Nanobody design against ribonuclease P protein component 1

The starting design is a 122-residue nanobody that sits with its CDR3 loop along a strand of the target, ribonuclease P protein component 1 from an unclassified Candidatus Heimdallarchaeota organism. All structures here are computed, and the binding outcomes are judged from those models rather than measured.

Target sequence: MSRENSTKRKSRVWRILSSSLVGLEIEVIQSSSEDLVGVKGVIEEETSNLLGVLTKKKILWIPKLNQVFKIKITDGTTILVEGYLIKGTPETRVRKKIPNW

Starting nanobody: QVQLQESGGGLVQAGGSLRLSCAASGNIFSGYSTGWYRQAPGKEREFVAGISGRGNLYYADSVKGRFTISRDNAKNTVYLQMNSLKPEDTAVYYCAVILPGVILLNDDLLYWGQGTQVTVSS

Predicted complex (target, then binder):
């Protein structure tokens, strides 16, 4: 495994997380609200502070902060994301500077 | 440039314990996520445990309750305490430094070192 592949993966993950999250599969795996743990679906809508997650029956609005999400991103990679990292809209996230990305 | 060195592996009987260390050049662990991964012969590399830059801990279901990840920023070292070891835990164990706030669960492109062998005999 080439060392350059790891750098490309880190950049690719940030590029995906700084873009619209609509369409990604997501599951809440940790939350300050116990009722949210296990909520799973596809992100249908996103605001600065909330994710609209389409579950089996309906869209549930999940706060980004104080959650840990399991996300399957477009290259097949599965990640755990602490929700503070995805706060804001894609427009504001693309301007954030993440060290070593 | 970050350099990581795993150590502490060895041969141990089932039910035993080992403590792995991941030492880094520089003061890198403060603010970054760190993960332990393992690869058994003939299998893909899998996530074992992670500690985020904010200190949150994450474990694969197969090791919950048996393994503990911790970080000592003064020593620039991350540890994996492995208790109640099973033959299924036999693997080469690798550590990796990751984006703050992210832990990669199935990306085998994270690693830049040699790893440390853990062998658990029955």
């Amino acid at each position: 495994m080439s060392r350059e592949n790891s750098t490309k993966r880190k950049s690719r993950v940030w590029r995906i997380l700084s873009s619209s999250l609509v369409g990604l599969e997501i599951e809440v795996i940790q939350s300050s609200s116990e009722d949210l743990v296990g909520v799973k679906g596809v992100i249908e809508e996103e605001t600065s502070n909330l994710l609209g997650v389409l579950t089996k029956k309906k869209i549930l609005w999940i706060p980004k902060l104080n959650q840990v999400f399991k996300i399957k991103i477009t290259d097949g990679t599965t990640i755990l994301v602490e929700g503070y990292l995805i706060k804001g809209t894609p427009e504001t996230r693309v301007r954030k500077k993440i060290p070593n990305w | 440039q970050v350099q990581l060195q795993e150590s502490g592996g060895g041969l141990v009987q089932a039910g035993g314990s080992l403590r792995l260390s991941c030492a880094a050049s520089g003061n890198i662990f403060s603010g970054y996520s760190t993960g332990w991964y393992r690869q058994a012969p003939g299998k893909e590399r899998e996530f074992v445990a992670g500690i985020s830059g904010r200190g949150n801990l994450y474990y694969a279901d197969s090791v919950k309750g048996r393994f503990t990840i911790s970080r000592d920023n003064a020593k620039n070292t991350v540890y994996l305490q492995m208790n109640s070891l099973k033959p299924e835990d036999t693997a080469v164990y690798y550590c990796a430094v990751i984006l703050p706030g992210v832990i990669l669960l199935n990306d085998d492109l994270l690693y830049w070192g040699q790893g440390t062998q853990v062998t658990v005999s029955s």

Numbering runs sequentially along each chain, without an antibody scheme. Binder G101, I103 and L105 pair backbone to backbone with target E82, L80 and T78, while binder V102 and L104 rest against target I79. In CDR2, S52, N56 and Y58 hydrogen-bond to target E82. Binder Y32 and L99 meet the target's C-terminal tail, and binder D107 forms a salt bridge with target R9.

Each mutant is made from, and compared with, the parent sequence, meaning the best design so far. Replacements are always in the binder.

1. How do G101→P and D108→P affect the bound state? Prediction: It is strongly destabilised. The mutant cannot be placed reliably on the target. In the parent, G101 shares a backbone hydrogen bond with target E82, while D108 only grazes target M1. Proline lacks an amide hydrogen and restricts the backbone, so it may disrupt strand pairing, though either replacement could be responsible.

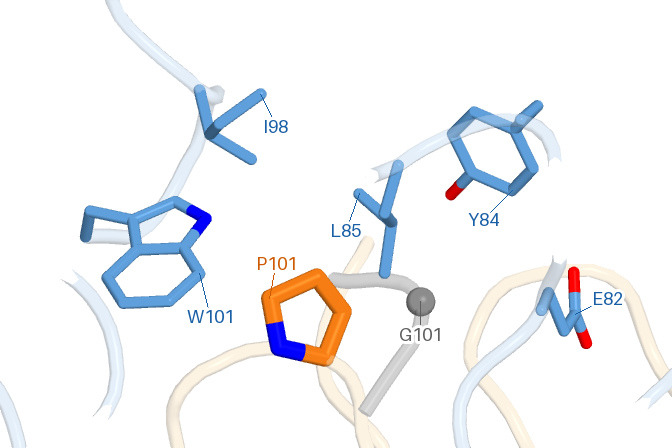
G101→P near target E82, Y84 and L85, with the old side chain gray, the new one orange and target residues blue. Dashes in these pictures mark polar contacts in a single prediction; the discussion ignores those that don't recur across predictions.

2. Suppose someone swaps in P100→I. Is that an upgrade for binding? Prediction: No, a large downgrade. Binder P100 only brushes target Y84, L85 and W101, yet no dependable pose emerges without it. Its ring may matter for shaping CDR3 just ahead of the paired segment.

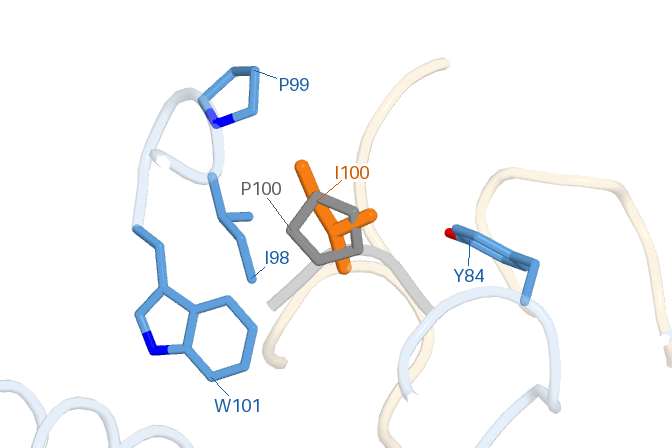
P100→I beside target Y84, I98, P99 and W101.

3. Should the mutant with I103→A and D108→E bind worse than the parent sequence? Prediction: Yes, far worse. Its position on the target is uncertain. I103 lies against target L80 as well as pairing with its backbone, and alanine offers less nonpolar surface and less preference for a strand. That is a plausible cause, but D108→E is not tested separately.

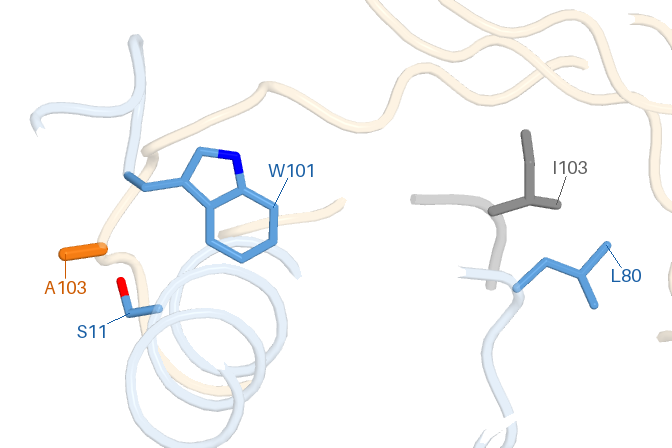
I103→A with target S11, L80 and W101, the mutant laid onto the parent's pose.

4. What do Y32→L, N56→D and L109→F do to the bound state? Prediction: It is destabilised. No clear docking arrangement results. Leucine removes the aromatic ring that meets target N100, and aspartate puts a negative charge where N56 bonds to the acidic target E82. L109 has only glancing contacts, and the three effects cannot be separated.

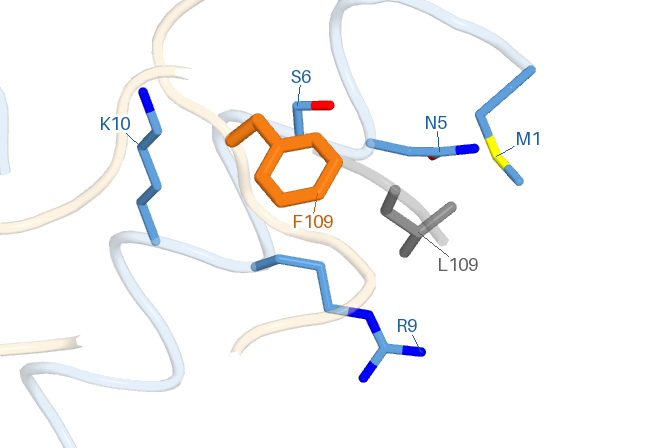
L109→F near target M1, S6, R9 and K10, the mutant laid onto the parent's pose.

5. Would swapping in Y32→W, P100→V and L109→I improve binding? Prediction: No, it is a large downgrade. The model finds no convincing placement. Losing P100 again fits a role in loop shape, although the bulkier ring at binder position 32, near target N100, or the change at 109 may contribute.

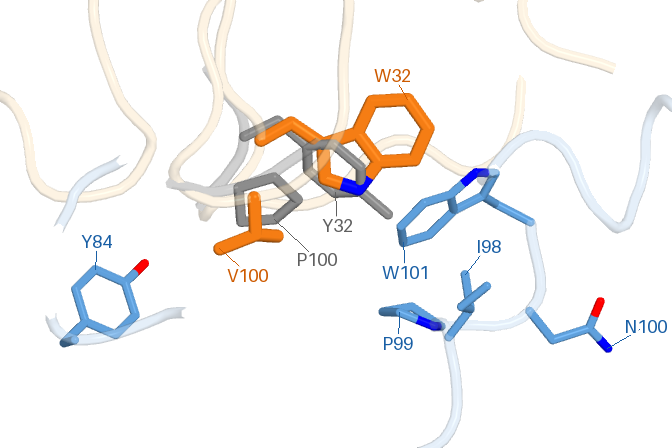
P100→V and Y32→W with target Y84, P99, N100 and W101.

6. Is the mutant carrying G101→L and L105→D expected to bind worse than its parent? Prediction: Yes, much worse. Both positions pair with the target strand, and the pose becomes unreliable. Leucine adds bulk where glycine has none, while aspartate puts a charge where L105 rests against target K70, T78 and L80. Either could be costly.

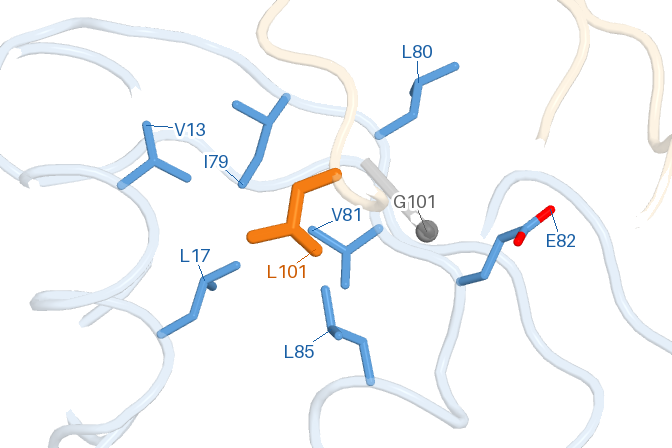
G101→L near target V81, E82 and L85, the mutant laid onto the parent's pose.

7. How would you characterise the impact of G101→D on the bound state? Prediction: It is greatly destabilised. This replacement alone leaves the complex without a trustworthy pose. Repulsion from target E82 is possible, but the proline and leucine mutants suggest a broader explanation: the loop may need glycine's small size or backbone freedom here.

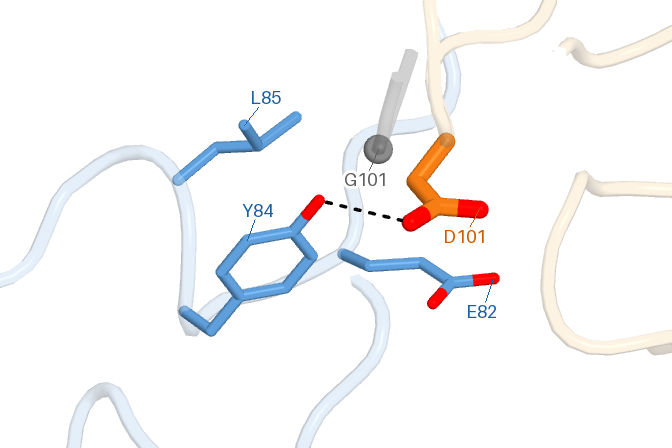
G101→D with target E82, Y84 and L85.

8. Suppose I98→N and L99→Q go in together. Is that an upgrade? Prediction: Yes, an upgrade. Binder Q99 keeps leucine's contact with target W101 and adds a hydrogen bond to target S11. Binder N98 lightly touches the same tryptophan, where isoleucine had no consistent contact, and binder L57 gains a backbone hydrogen bond to target Q30. Polar amides seem to suit this edge of the site, though neither earns the credit alone. This mutant becomes the parent sequence.

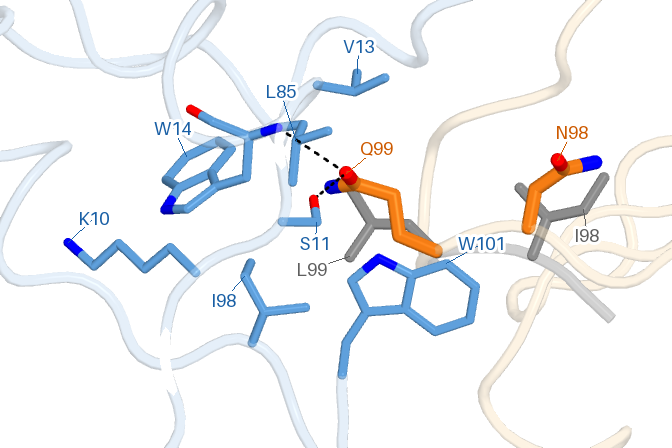
L99→Q and I98→N among target K10, S11, W14 and W101.

9. Should the L110→Q mutant bind worse than the parent sequence? Prediction: No, it should bind better. Leucine only skims target W101, whereas glutamine settles against target R9. A polar side chain probably suits the surroundings of this charged helix better than a little-used hydrophobic one. Q110 is carried forward.

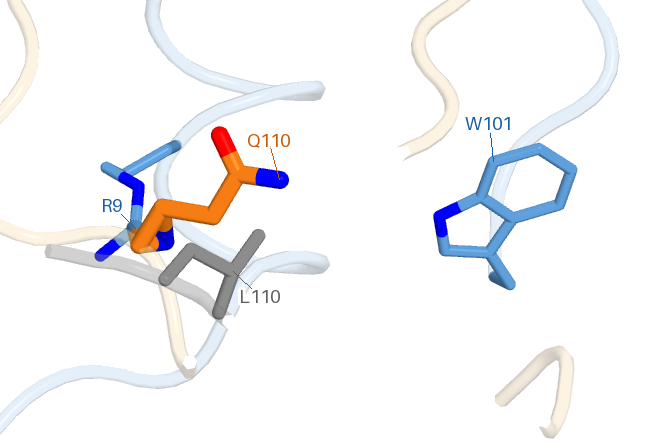
L110→Q with target R9 and W101.

10. What effect does Q110→E have on the bound state? Prediction: It is essentially unaltered. Glutamate gives up the contact with target R9 and only brushes target K8, while binder I103 gains contact with target L80. Polarity at 110 may therefore matter more than the R9 contact itself, and a negative charge adds no evident benefit. The parent keeps Q110.

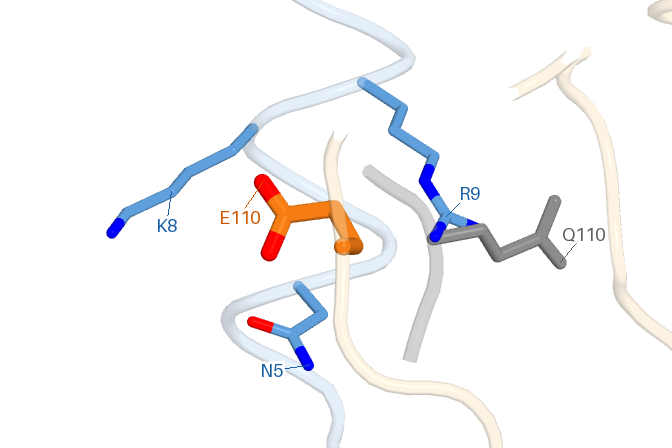
Q110→E near target N5, K8 and R9.

11. Would I28→L, N56→S and I103→E be an upgrade for binding? Prediction: No, a steep downgrade. The mutant has no well-defined pose. I28 makes no lasting target contact, serine shortens the side chain that bonds to target E82, and glutamate brings charge next to the nonpolar target L80. That last mismatch is a reasonable suspect, but it is not isolated.

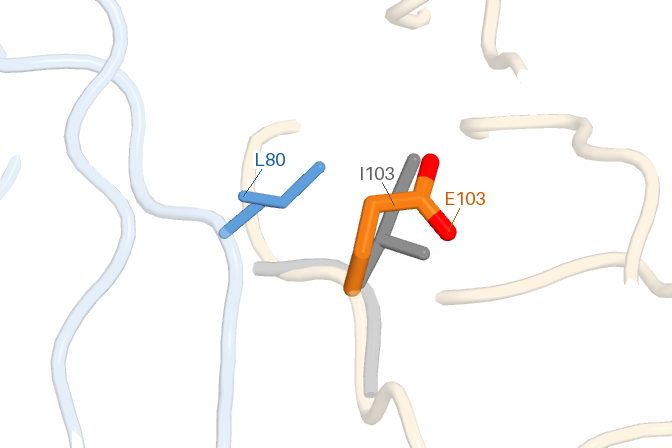
I103→E beside target L80.

12. Should N56→G, G101→P and I103→F make binding worse than the parent's? Prediction: Yes, far worse. Docking is again uncertain. Glycine removes the side chain that reaches target E82, and the other replacements alter the paired segment, where G101 now bonds to target Y84 as well as E82. Losing G101 could be enough, so little is learned about phenylalanine at 103.

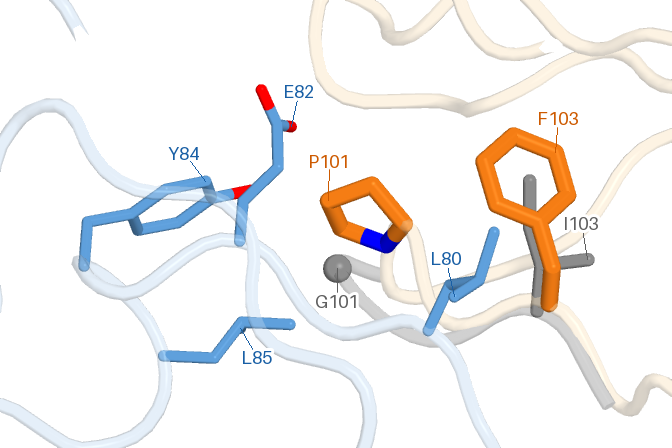
G101→P and I103→F with target L80, E82, Y84 and L85.

13. How does the bound state respond to I103→W, D107→Y and L109→D? Prediction: It is strongly destabilised. W103 keeps the backbone bond and lies against target L80. However, Y107 forfeits aspartate's salt bridges to target R9 and R12, and D109 loses leucine's contact with R9. Binder V102 also loses contact with target I79, and G101 its bond to target Y84. Lost charge pairing and a disturbed loop may both contribute.

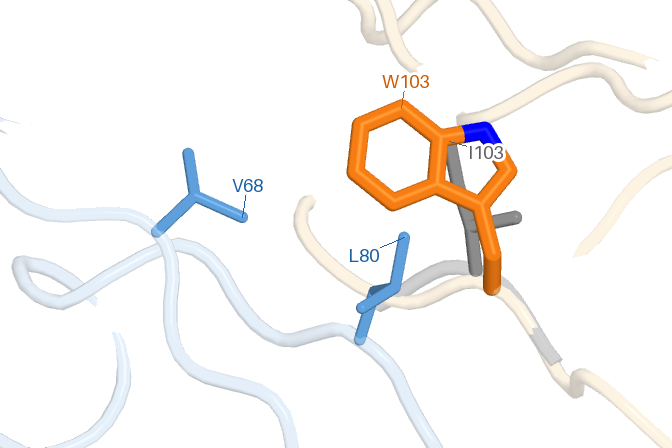
I103→W with target V68 and L80.

14. Suppose someone swaps in S52→T. Does binding improve? Prediction: No, it is more of a wash. Threonine keeps the hydrogen bond to target E82 and adds close contact with it. Binder N56 gains contact with target V68, but Y58 loses its contacts with target Q30 and V68 and its bond to E82. The gains and losses appear to cancel, and S52 stays.

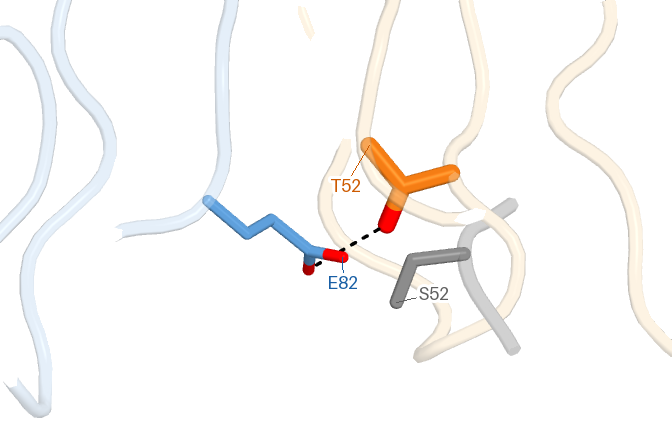
S52→T beside target E82.

15. Is the mutant with Y58→D and L105→I likely to bind worse than its parent? Prediction: Yes, considerably worse. It cannot be positioned with confidence. Y58 covers target Q30, V68 and L80 and bonds to E82, so aspartate trades a broad ring for a small acid near another acid. Isoleucine also reshapes the side chain facing target K70, T78 and L80, so the blame may be shared.

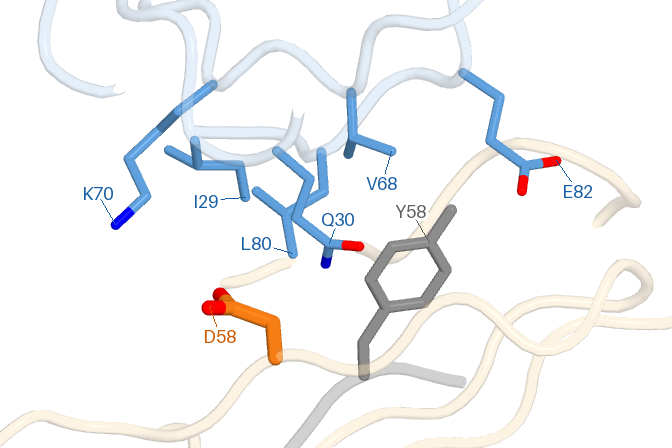
Y58→D near target Q30, V68, L80 and E82.

16. What is the impact of S52→T, R54→M and L109→F on the bound state? Prediction: It is destabilised. T52 still bonds to target E82, and M54 touches both E82 and Y84, but F109 makes less contact with target R9 than leucine does. Binder Y32 also loses contact with target W101. Since S52→T alone is neutral, the other two are likelier causes, perhaps through removing a positive charge near E82.

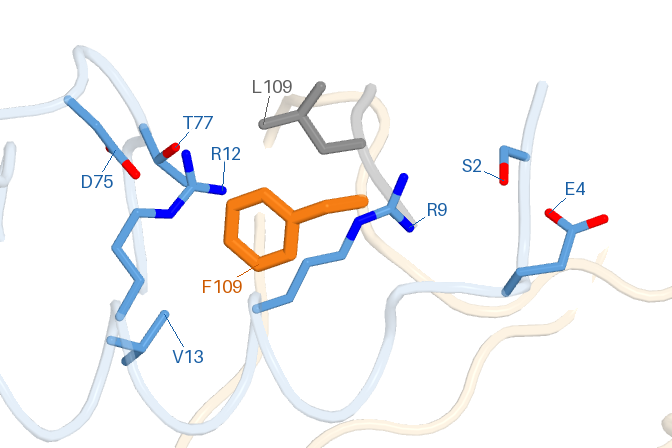
L109→F near target R9, R12, V13 and D75.

17. Would swapping in N98→V and D108→N be an upgrade? Prediction: No, a downgrade. Valine loosens the contact that binder N98 now makes with target K10, and binder L104 loses contact with target I79. Yet N108 gains a hydrogen bond to the backbone of target D75, and binder Q1 gains one to target R3. With changes in both directions, the contacts do not clearly explain the result.

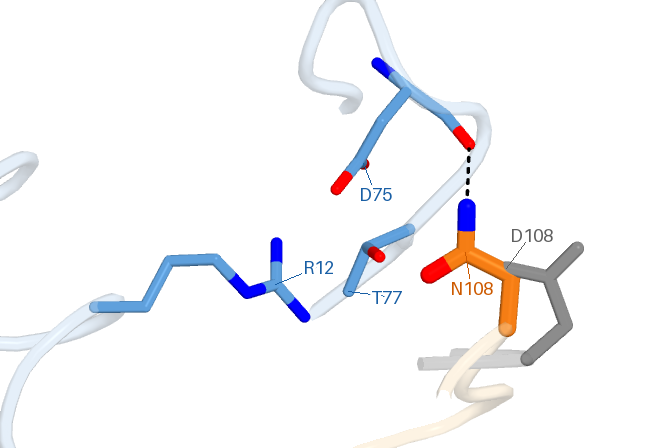
D108→N with target R12, D75 and T77, the parent laid onto the mutant's pose.

18. Should the mutant with R54→L, G101→Y and L109→H bind worse than the parent sequence? Prediction: Yes, far worse. Binder Y101 keeps the backbone bond to target E82 and touches Y84 and L85, but loses glycine's hydrogen bond to Y84. L54 shifts from target Y84 to E82, H109 leaves target R9, and binder Y32 and V97 lose target W101. A large side chain at 101 may displace its neighbours, though the cause is not isolated.

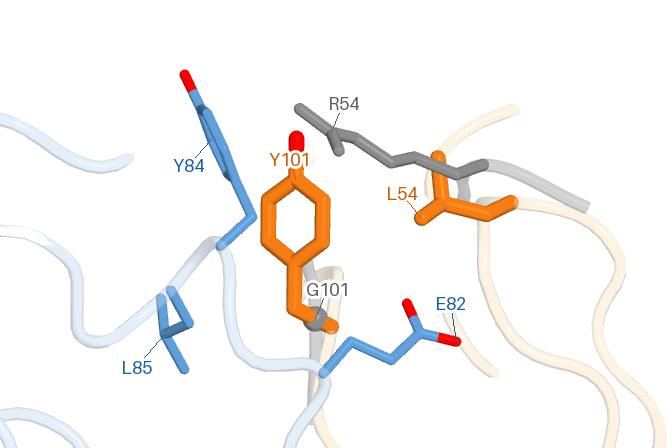
G101→Y and R54→L with target E82, Y84 and L85.

19. How do G31→T, N56→R and L109→Y affect the bound state? Prediction: It is stabilised. T31 reaches target P99, where glycine had no regular contact. R56 exchanges the hydrogen bond to target E82 for contacts with Q30 and V68, while Y109 loses touch with target R9. Binder L104 gains target T77, and Y58 gives up its bond to E82. Wider coverage on both flanks may outweigh the losses, although no single replacement can be credited. All three are kept.

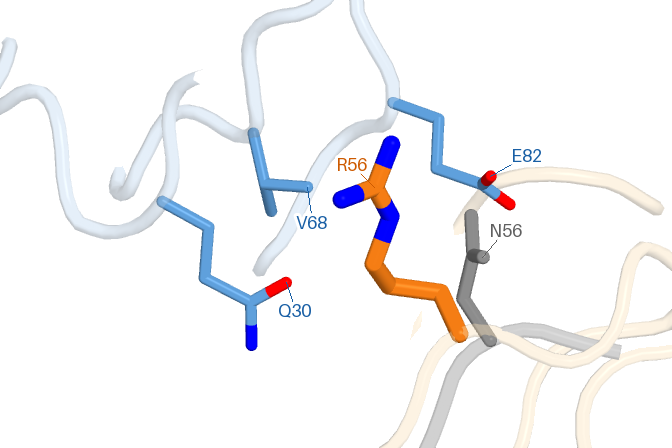
N56→R with target Q30, V68 and E82.

This last mutant is the best overall and is predicted to bind far better than the start, with a confidently modelled interface. It carries G31→T, N56→R, I98→N, L99→Q, L109→Y and L110→Q.

Final nanobody: QVQLQESGGGLVQAGGSLRLSCAASGNIFSTYSTGWYRQAPGKEREFVAGISGRGRLYYADSVKGRFTISRDNAKNTVYLQMNSLKPEDTAVYYCAVNQPGVILLNDDYQYWGQGTQVTVSS

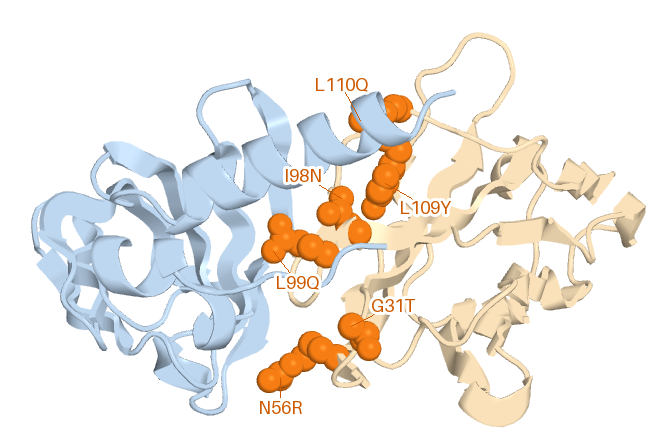
The final complex, with the target pale blue, the binder pale orange and side chains that differ from the start shown as orange spheres.

The predictions favor a binder that pairs with the target strand from T78 to E82. Binder positions 101, 103 and 105 supply the backbone bonds, with nonpolar V102, I103, L104 and L105 running alongside target I79 and L80. Proline at binder 100 and glycine at 101 appear especially important, since replacing either alone is heavily penalised.

In CDR2, the models favor a small hydroxyl side chain at 52 for target E82, R54 against target Y84, and R56 and aromatic Y58 over target Q30 and V68. At the target's tail, they favor binder T31, Y32 and Q99 around target I98 to W101. Polar residues at binder 98, 99 and 110 fare better than the original hydrophobic ones, although only 110 is tested alone.

The predictions argue against side chains at binder 101, acids near target E82 or L80, and shrinking I103 or Y58, with most of this evidence coming from combined replacements. Overall, they favor preserving the paired CDR3 segment and refining the residues around it.